# Side-chain swaps in a nanobody designed against a DUF503 protein

The starting design was a nanobody (VHH) modelled against the largely hydrophobic strands of a DUF503 domain-containing protein from Anaerolineaceae. All structures and outcomes here were predicted by computer, and none was tested experimentally.

Target sequence: MVIGILTLHIEIPGCRSLKEKRSQIKPVLTRLHREFNLSTAELDLQDHRSQAVIGAALLTSDRNVAQASLMNVLTYFENHWPDLPVLQHQIELI

Starting design: EVQLVESGGGVVQPGGSLRLSCAASGSNYKFLIAAWYRQAPGKQRELVALIVDDEVIHSADSVKGRFTISRVNAKDTVYLQMNSLRPEDTALYYCYMARVSIRGKSEYWGQGTLVTVSS

Predicted complex (target, then binder):
């Protein structure tokens, strides 16, 4: 069994408060969780008003499947939230 | 330095219960990933249960309905409640925790706690 984790460092342009940021991020986490049946969470920068680090985690038997599935999540995010630029991404396999 | 300390293992009769706990010391942050693994003599280490953030995302088929992973939000402590224990559950049980960031991952393993189920 392999745990795959996609980490997205994103910008939320024009966001001025942590409450506003969370209201923007929560629908993203919910949509990714539902669409791909994987766990999602905010991983870092919880105190940053206009940036976030979010994660998506899945469990599979194949490292190549994990990698490919997480790349699909990244592509989906970029297509559905072009107004939230991806500054960096990382895929970790455990 | 982060260290994971397991406790709660021991000898129990079939049908009995044990609660394993794992505490992280030397850390002021919550780990995204926590899991329990086990290794029986002559076998490979297997994933028993996995929790990501506060969501249980996996339990091994052999323990489904009998074992429950949980965590305490205010503490870096993870539990494995083991009910209806069977002789085949005899193994060394390992706590695993990981934090993941944009720059990589940090992983930690406990030394293991022995669970013996015998009549």
């Amino acid at each position: 069994m392999v745990i795959g984790i996609l980490t997205l460092h994103i910008e939320i342009p024009g966001c001025r408060s942590l409450k506003e940021k969370r209201s923007q991020i929560k629908p993203v986490l919910t949509r990714l969780h539902r669409e791909f049946n994987l766990s999602t969470a905010e991983l870092d920068l919880q105190d940053h008003r206009s940036q976030a680090v979010i994660g998506a985690a899945l469990l599979t038997s194949d490292r190549n499947v994990a990698q490919a599935s997480l790349m699909n999540v990244l592509t989906y995010f970029e297509n559905h939230w072009p107004d939230l630029p991806v500054l960096q991404h990382q895929i970790e396999l455990i | 330095e982060v260290q994971l300390v397991e406790s709660g293992g021991g000898v129990v009769q079939p049908g009995g219960s044990l609660r394993l706990s794992c505490a992280a010391s030397g850390s002021n942050y919550k780990f995204l990933i926590a899991a329990w693994y086990r290794q029986a003599p002559g076998k490979q280490r297997e994933l028993v249960a996995l929790i990501v953030d506060d969501e249980v995302i996996h339990s091994a088929d052999s323990v489904k309905g009998r074992f429950t992973i949980s965590r305490v939000n205010a503490k870096d402590t993870v539990y494995l409640q083991m009910n209806s224990l069977r002789p085949e559950d005899t193994a060394l049980y390992y706590c695993y925790m990981a934090r993941v960031s944009i720059r990589g991952k940090s992983e930690y393993w406990g030394q293991g706690t022995l669970v013996t189920v015998s009549s």

Numbering is sequential along each chain rather than by an antibody scheme, and residues belong to the binder unless marked as the target's. In CDR1, L32 lay against target L43, and I33 against target I3 and I5. Framework L47 joined CDR2 residues L50 and H58 around target L59, while E55 hydrogen-bonded to target S39. CDR3 stretched across the strands from target H9 to target I94. Each candidate was compared with its parent sequence, the best design up to that point.

## E107H

The interaction made by the E107H variant lost predicted strength against the parent sequence. Histidine rested on target I94, which this CDR3 glutamate had only grazed, but K105 lost its hydrogen bond to the backbone of target L93, possibly outweighing the gain.

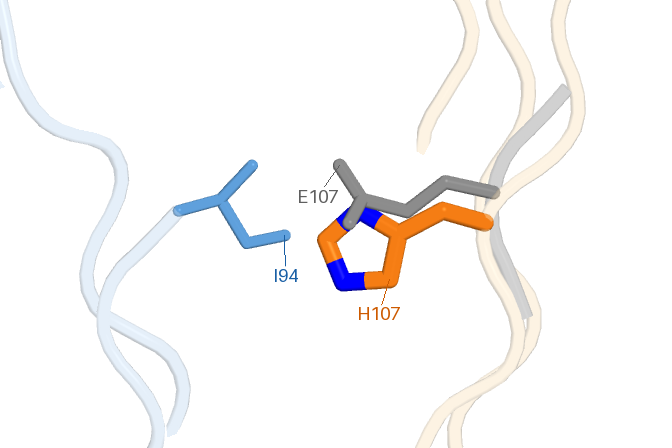
E107H beside target I94, with the old side chain in gray, the new one in orange and the target in blue. Here and below, any dashes link polar atoms that lie close in one sampled model; a bond that most other predictions lack is treated as absent in the text.

## Y96L

For Y96L, predicted binding to the target was higher, and the swap was kept. This CDR3 tyrosine had pressed against target I94, whereas leucine hardly reached it. The contacts did not explain the gain, although a smaller aliphatic side chain may have fitted more easily.

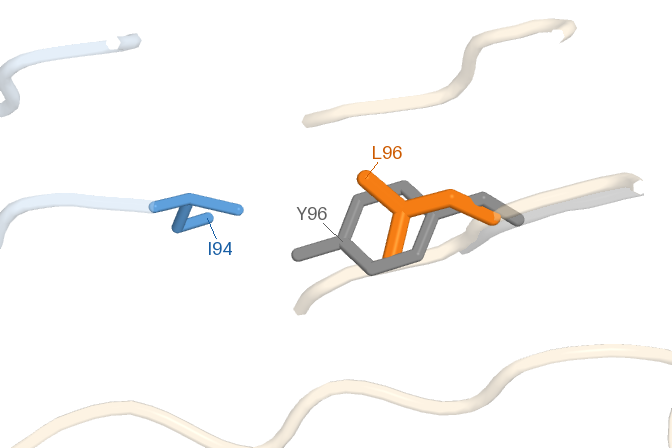
Y96L beside target I94.

## L32M, L50F and E107Y

For the variant combining L32M, L50F and E107Y, modelled binding deteriorated sharply. M32 still met target L43, and Y107 settled on target I94. However, F50 held target I3 without target L59, the binder shifted, and V52 and D53 left target A57 and A41, respectively. This candidate alone could not separate the three effects.

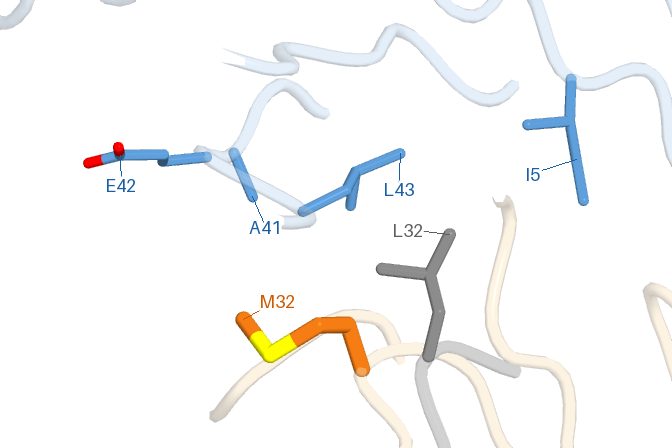
L32M with target I5, A41, E42 and L43.

## L50F

Once L50F was introduced alone, the predicted interaction weakened greatly. Leucine had bridged target I3 and L59, but with phenylalanine the binder could not be placed reliably. The ring was probably too bulky for this site, which could also account for the preceding result.

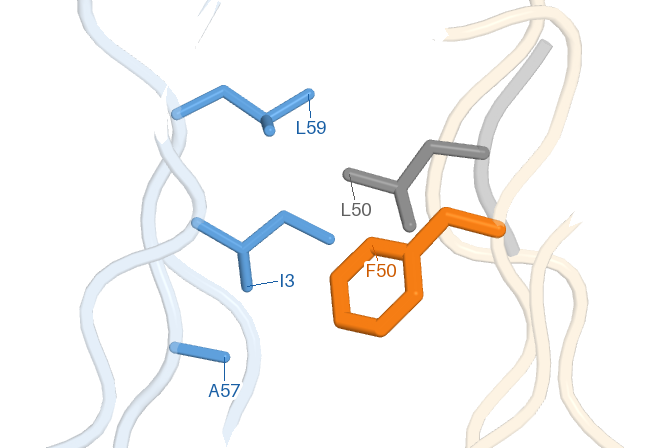
L50F with target I3, A57 and L59.

## Y29L, R103S and K105A

The interaction made by the Y29L, R103S and K105A variant gained predicted strength, and all three swaps were carried forward. In CDR3, S103 formed a backbone hydrogen bond to target Q90, where arginine had made no lasting contact. K105 had touched target E92 and bonded to the backbone of target L93; A105 instead met target I5 and bonded through its own backbone to target E92.

Position 29 in CDR1 made no stable contact in either form. Shorter side chains may have let CDR3 lie closer to the target strand, but no single swap could be credited.

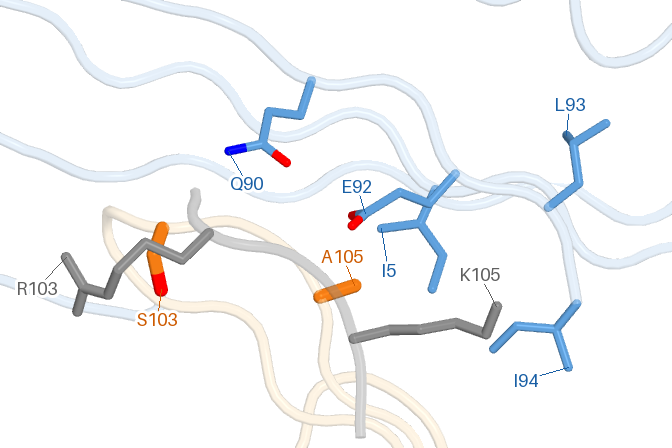
K105A and R103S with target I5, Q90, E92, L93 and I94.

## L96I

For L96I, computed binding was lower. Leucine had brushed target I3 and I94, while isoleucine held neither, and E55 lost a hydrogen bond to target H33. Branching nearer the backbone may have suited this position less well.

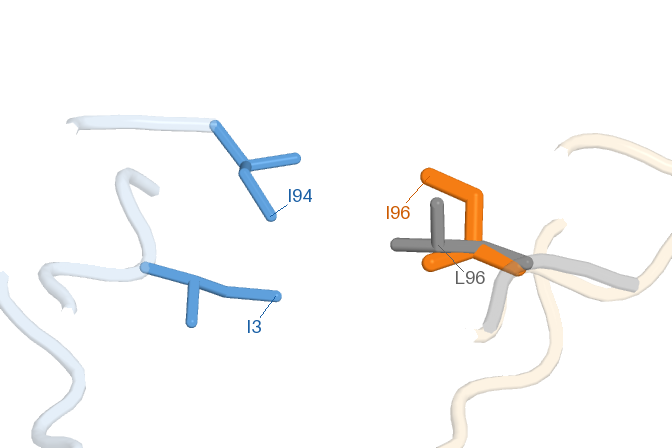
L96I with target I3 and I94.

## I102L

For the I102L variant, predicted binding deteriorated. This CDR3 residue kept target H9 and added target V53, but exchanged backbone hydrogen bonds to target D44 and Q88 for bonding to target Q90. A105 also left target I5, suggesting that the altered branching had reseated the loop.

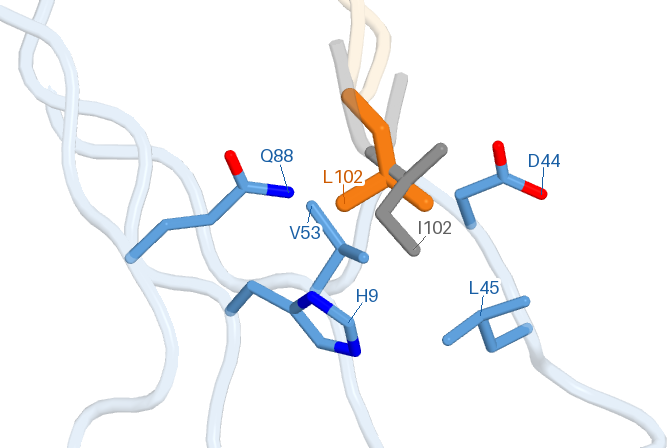
I102L with target H9, D44, L45, V53 and Q88.

## I33V

Once I33V was introduced, the modelled interaction strengthened, and this candidate became the parent sequence. Isoleucine had reached from CDR1 to target I3, I5 and A57, whereas valine retained only target I5. Removing a methyl group may have eased crowding, though the contacts alone did not explain the gain.

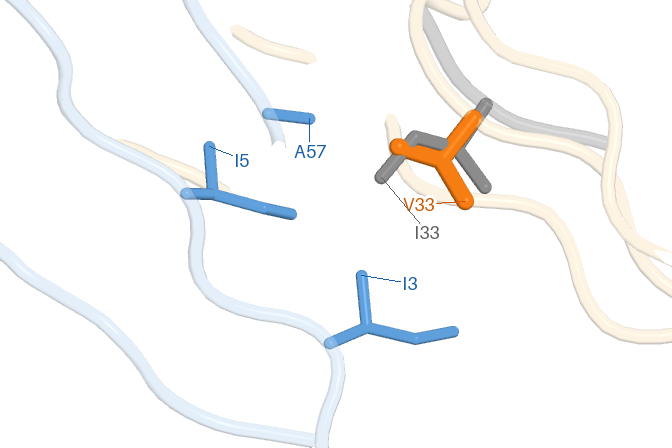
I33V with target I3, I5 and A57.

## L96Y

The interaction made by the L96Y revertant lost much of its predicted strength. Leucine by now sat against target I94, which the restored tyrosine only skimmed. L32 and V33 also lost target G55 and I5, respectively. Together with the earlier swaps here, this pointed to a preference for leucine's shape.

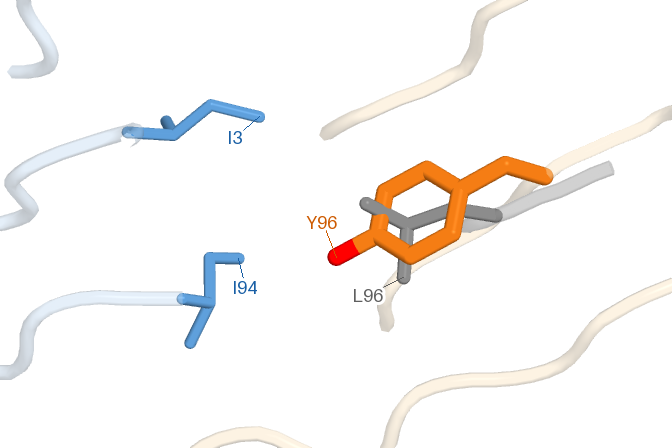
L96Y with target I3 and I94.

## S101G

For S101G, predicted binding was roughly steady, and the parent sequence was retained. This CDR3 serine had leaned on target D44, while glycine made only glancing contact with target T7, D44 and V53. The serine side chain therefore appeared to contribute little.

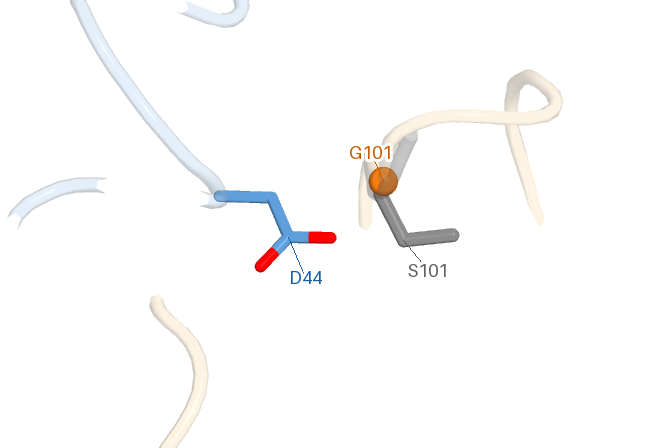
S101G beside target D44.

## A105R

For the A105R variant, computed binding deteriorated markedly. Alanine had combined contact with target I5 and a backbone hydrogen bond to target E92, but arginine found no stable partner. S101 and I102 also lost their hold on target D44. A long, charged side chain probably hindered the loop's close approach.

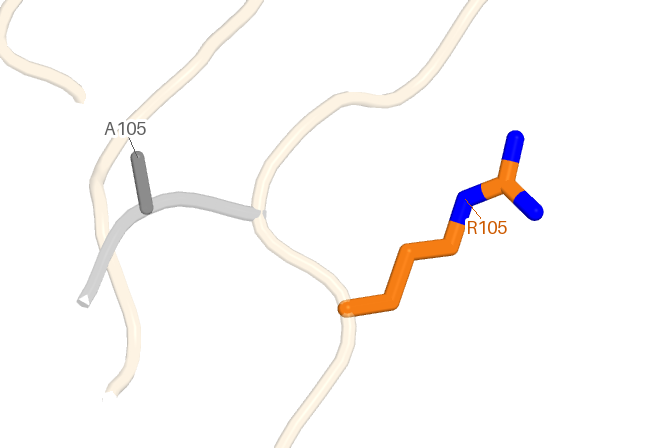
A105R with the old binder laid onto the new pose and no target residue near enough to draw.

## H58Y

Once H58Y was introduced, the predicted interaction persisted essentially unaltered, and the swap was not adopted. Tyrosine preserved histidine's contact with target L59 and extended to target M1. Either ring seemed adequate at this CDR2 position.

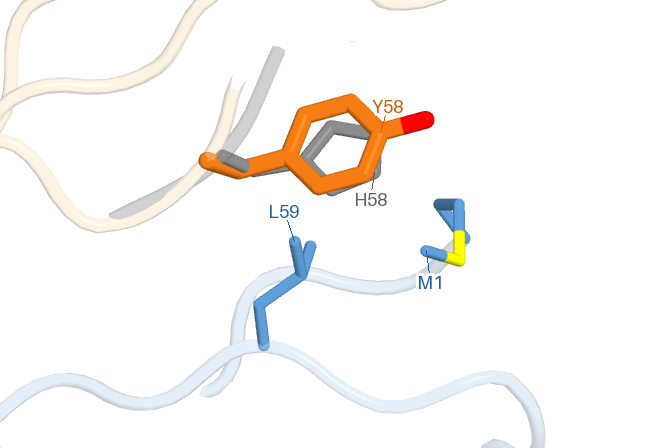
H58Y with target M1 and L59.

## D53F, L96Y and E107H

The interaction made by the D53F, L96Y and E107H variant was predicted to be far weaker than that of the parent sequence. F53 spread from target A41 across the neighbouring strand surface, and positions 96 and 107 both stayed on target I94. However, L32, V33 and V52 lost target G55, I5 and S39, respectively. L96Y, already unfavorable alone, probably contributed.

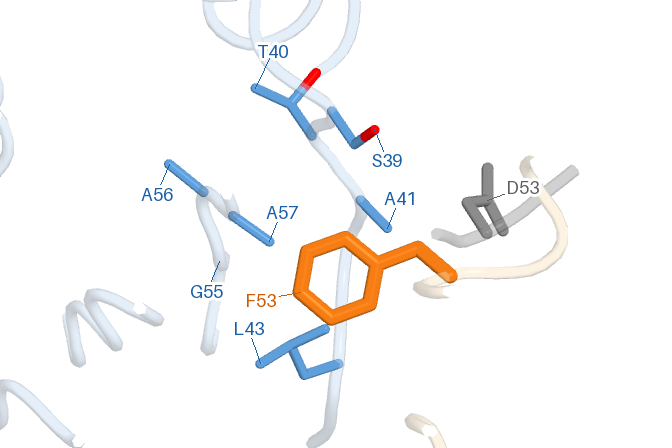
D53F in the combined variant, with target S39, T40, A41, L43, G55, A56 and A57.

## D53F

For D53F alone, predicted binding was lower, though less severely than for the combination. This CDR2 aspartate had met only target A41, while phenylalanine covered target S39 to A41, L43 and G55 to A57. The same losses at L32, V33 and V52 recurred, suggesting that the ring gained its surface by displacing its neighbours.

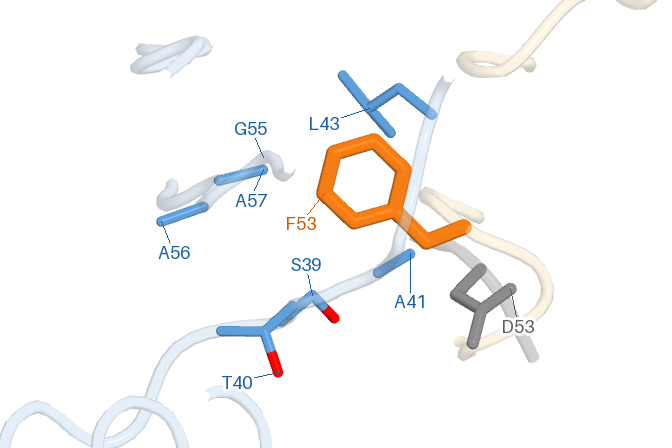
D53F alone, with target S39, T40, A41, L43, G55, A56 and A57.

## V52A, I57N and A98G

For the V52A, I57N and A98G variant, modelled binding deteriorated steeply. V52 had rested on target S39 and A57, whereas alanine merely grazed the former. Light contacts from I57 to target S39 and L59, and from A98 to target I5 and I94, disappeared, as did the hydrogen bond from E55 to target S39. Lost hydrophobic bulk was a plausible cause, but no swap was isolated.

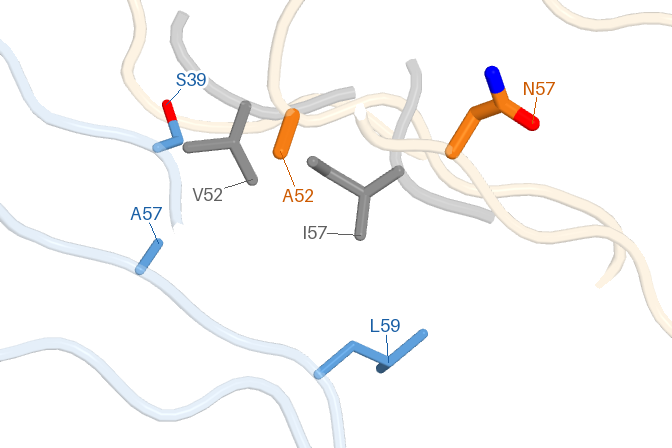
V52A and I57N with target S39, A57 and L59.

## R99H

Once R99H was introduced, the computed interaction weakened. Neither side chain at this CDR3 position engaged the target consistently. S101 left target D44 while S103 gained a backbone hydrogen bond to target Q90, so the effect may have arisen indirectly through loop shape.

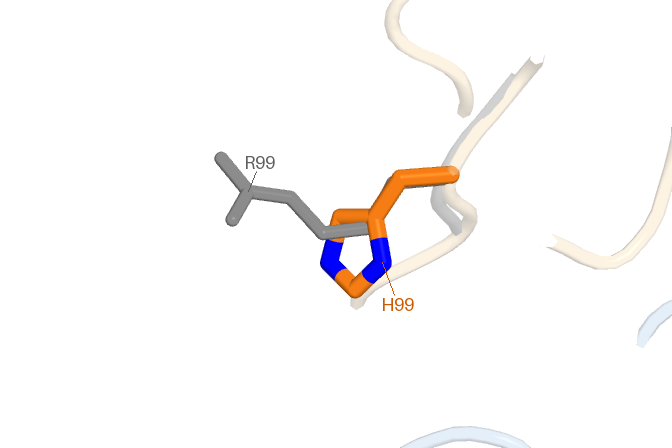
R99H, with no target residue near enough to draw.

## E107H on the updated parent sequence

The interaction made by this E107H variant kept about the predicted strength of the parent sequence, which was retained. Like glutamate, histidine lay on target I94. It added a hydrogen bond to target E92, while the backbone bond from A105 moved from target E92 to target Q90. The same swap had been unfavorable in the starting design, so its effect depended on the surrounding sequence.

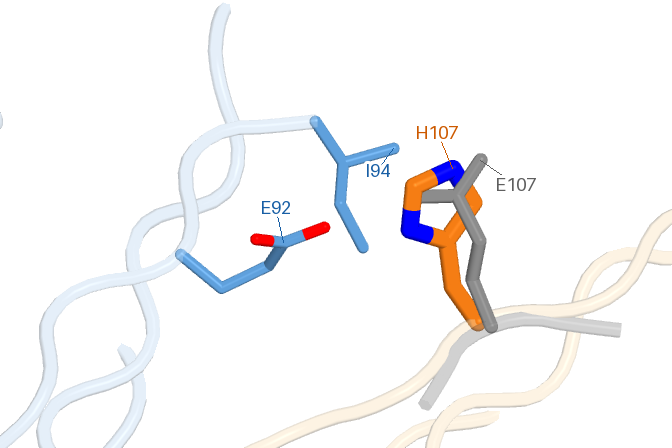
E107H with target E92 and I94.

## The final design and the target's preferences

The best design carried Y29L, I33V, Y96L, R103S and K105A. Its interface was modelled with confidence, and it was predicted to bind far better than the starting design.

Final design: EVQLVESGGGVVQPGGSLRLSCAASGSNLKFLVAAWYRQAPGKQRELVALIVDDEVIHSADSVKGRFTISRVNAKDTVYLQMNSLRPEDTALYYCLMARVSISGASEYWGQGTLVTVSS

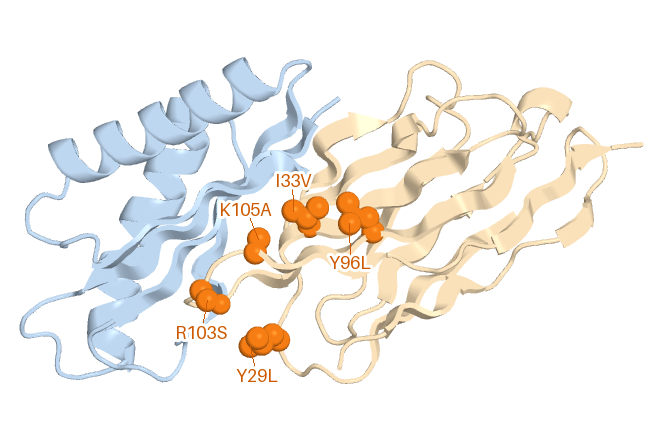
The final complex, with the target in pale blue, the binder in pale orange and side chains that differ from the start as orange spheres.

The predictions favored modest aliphatic side chains over the target's hydrophobic strands: L32 on target L43 and G55, V33 on target I5, L47 and L50 around target L59, V52 on target S39 and A57, L96 on target I94, and V100 on target T7 and L43. Hydrogen bonds complemented this packing, from E55 to target H33 and S39, and from the backbones of I102 and A105 to target D44, Q88 and E92. Isoleucine was preferred to leucine at position 102, and a small residue suited position 105.

The tested swaps at positions 58 and 101 were tolerated, as was histidine at 107 in the final background. The predictions disfavored aromatic rings at 50, 53 and 96, isoleucine at 96, arginine at 105, histidine at 99, and the joint loss of hydrophobic bulk at 52, 57 and 98. Overall, they favored side chains that fitted without disturbing their neighbours over those that simply covered more of the target.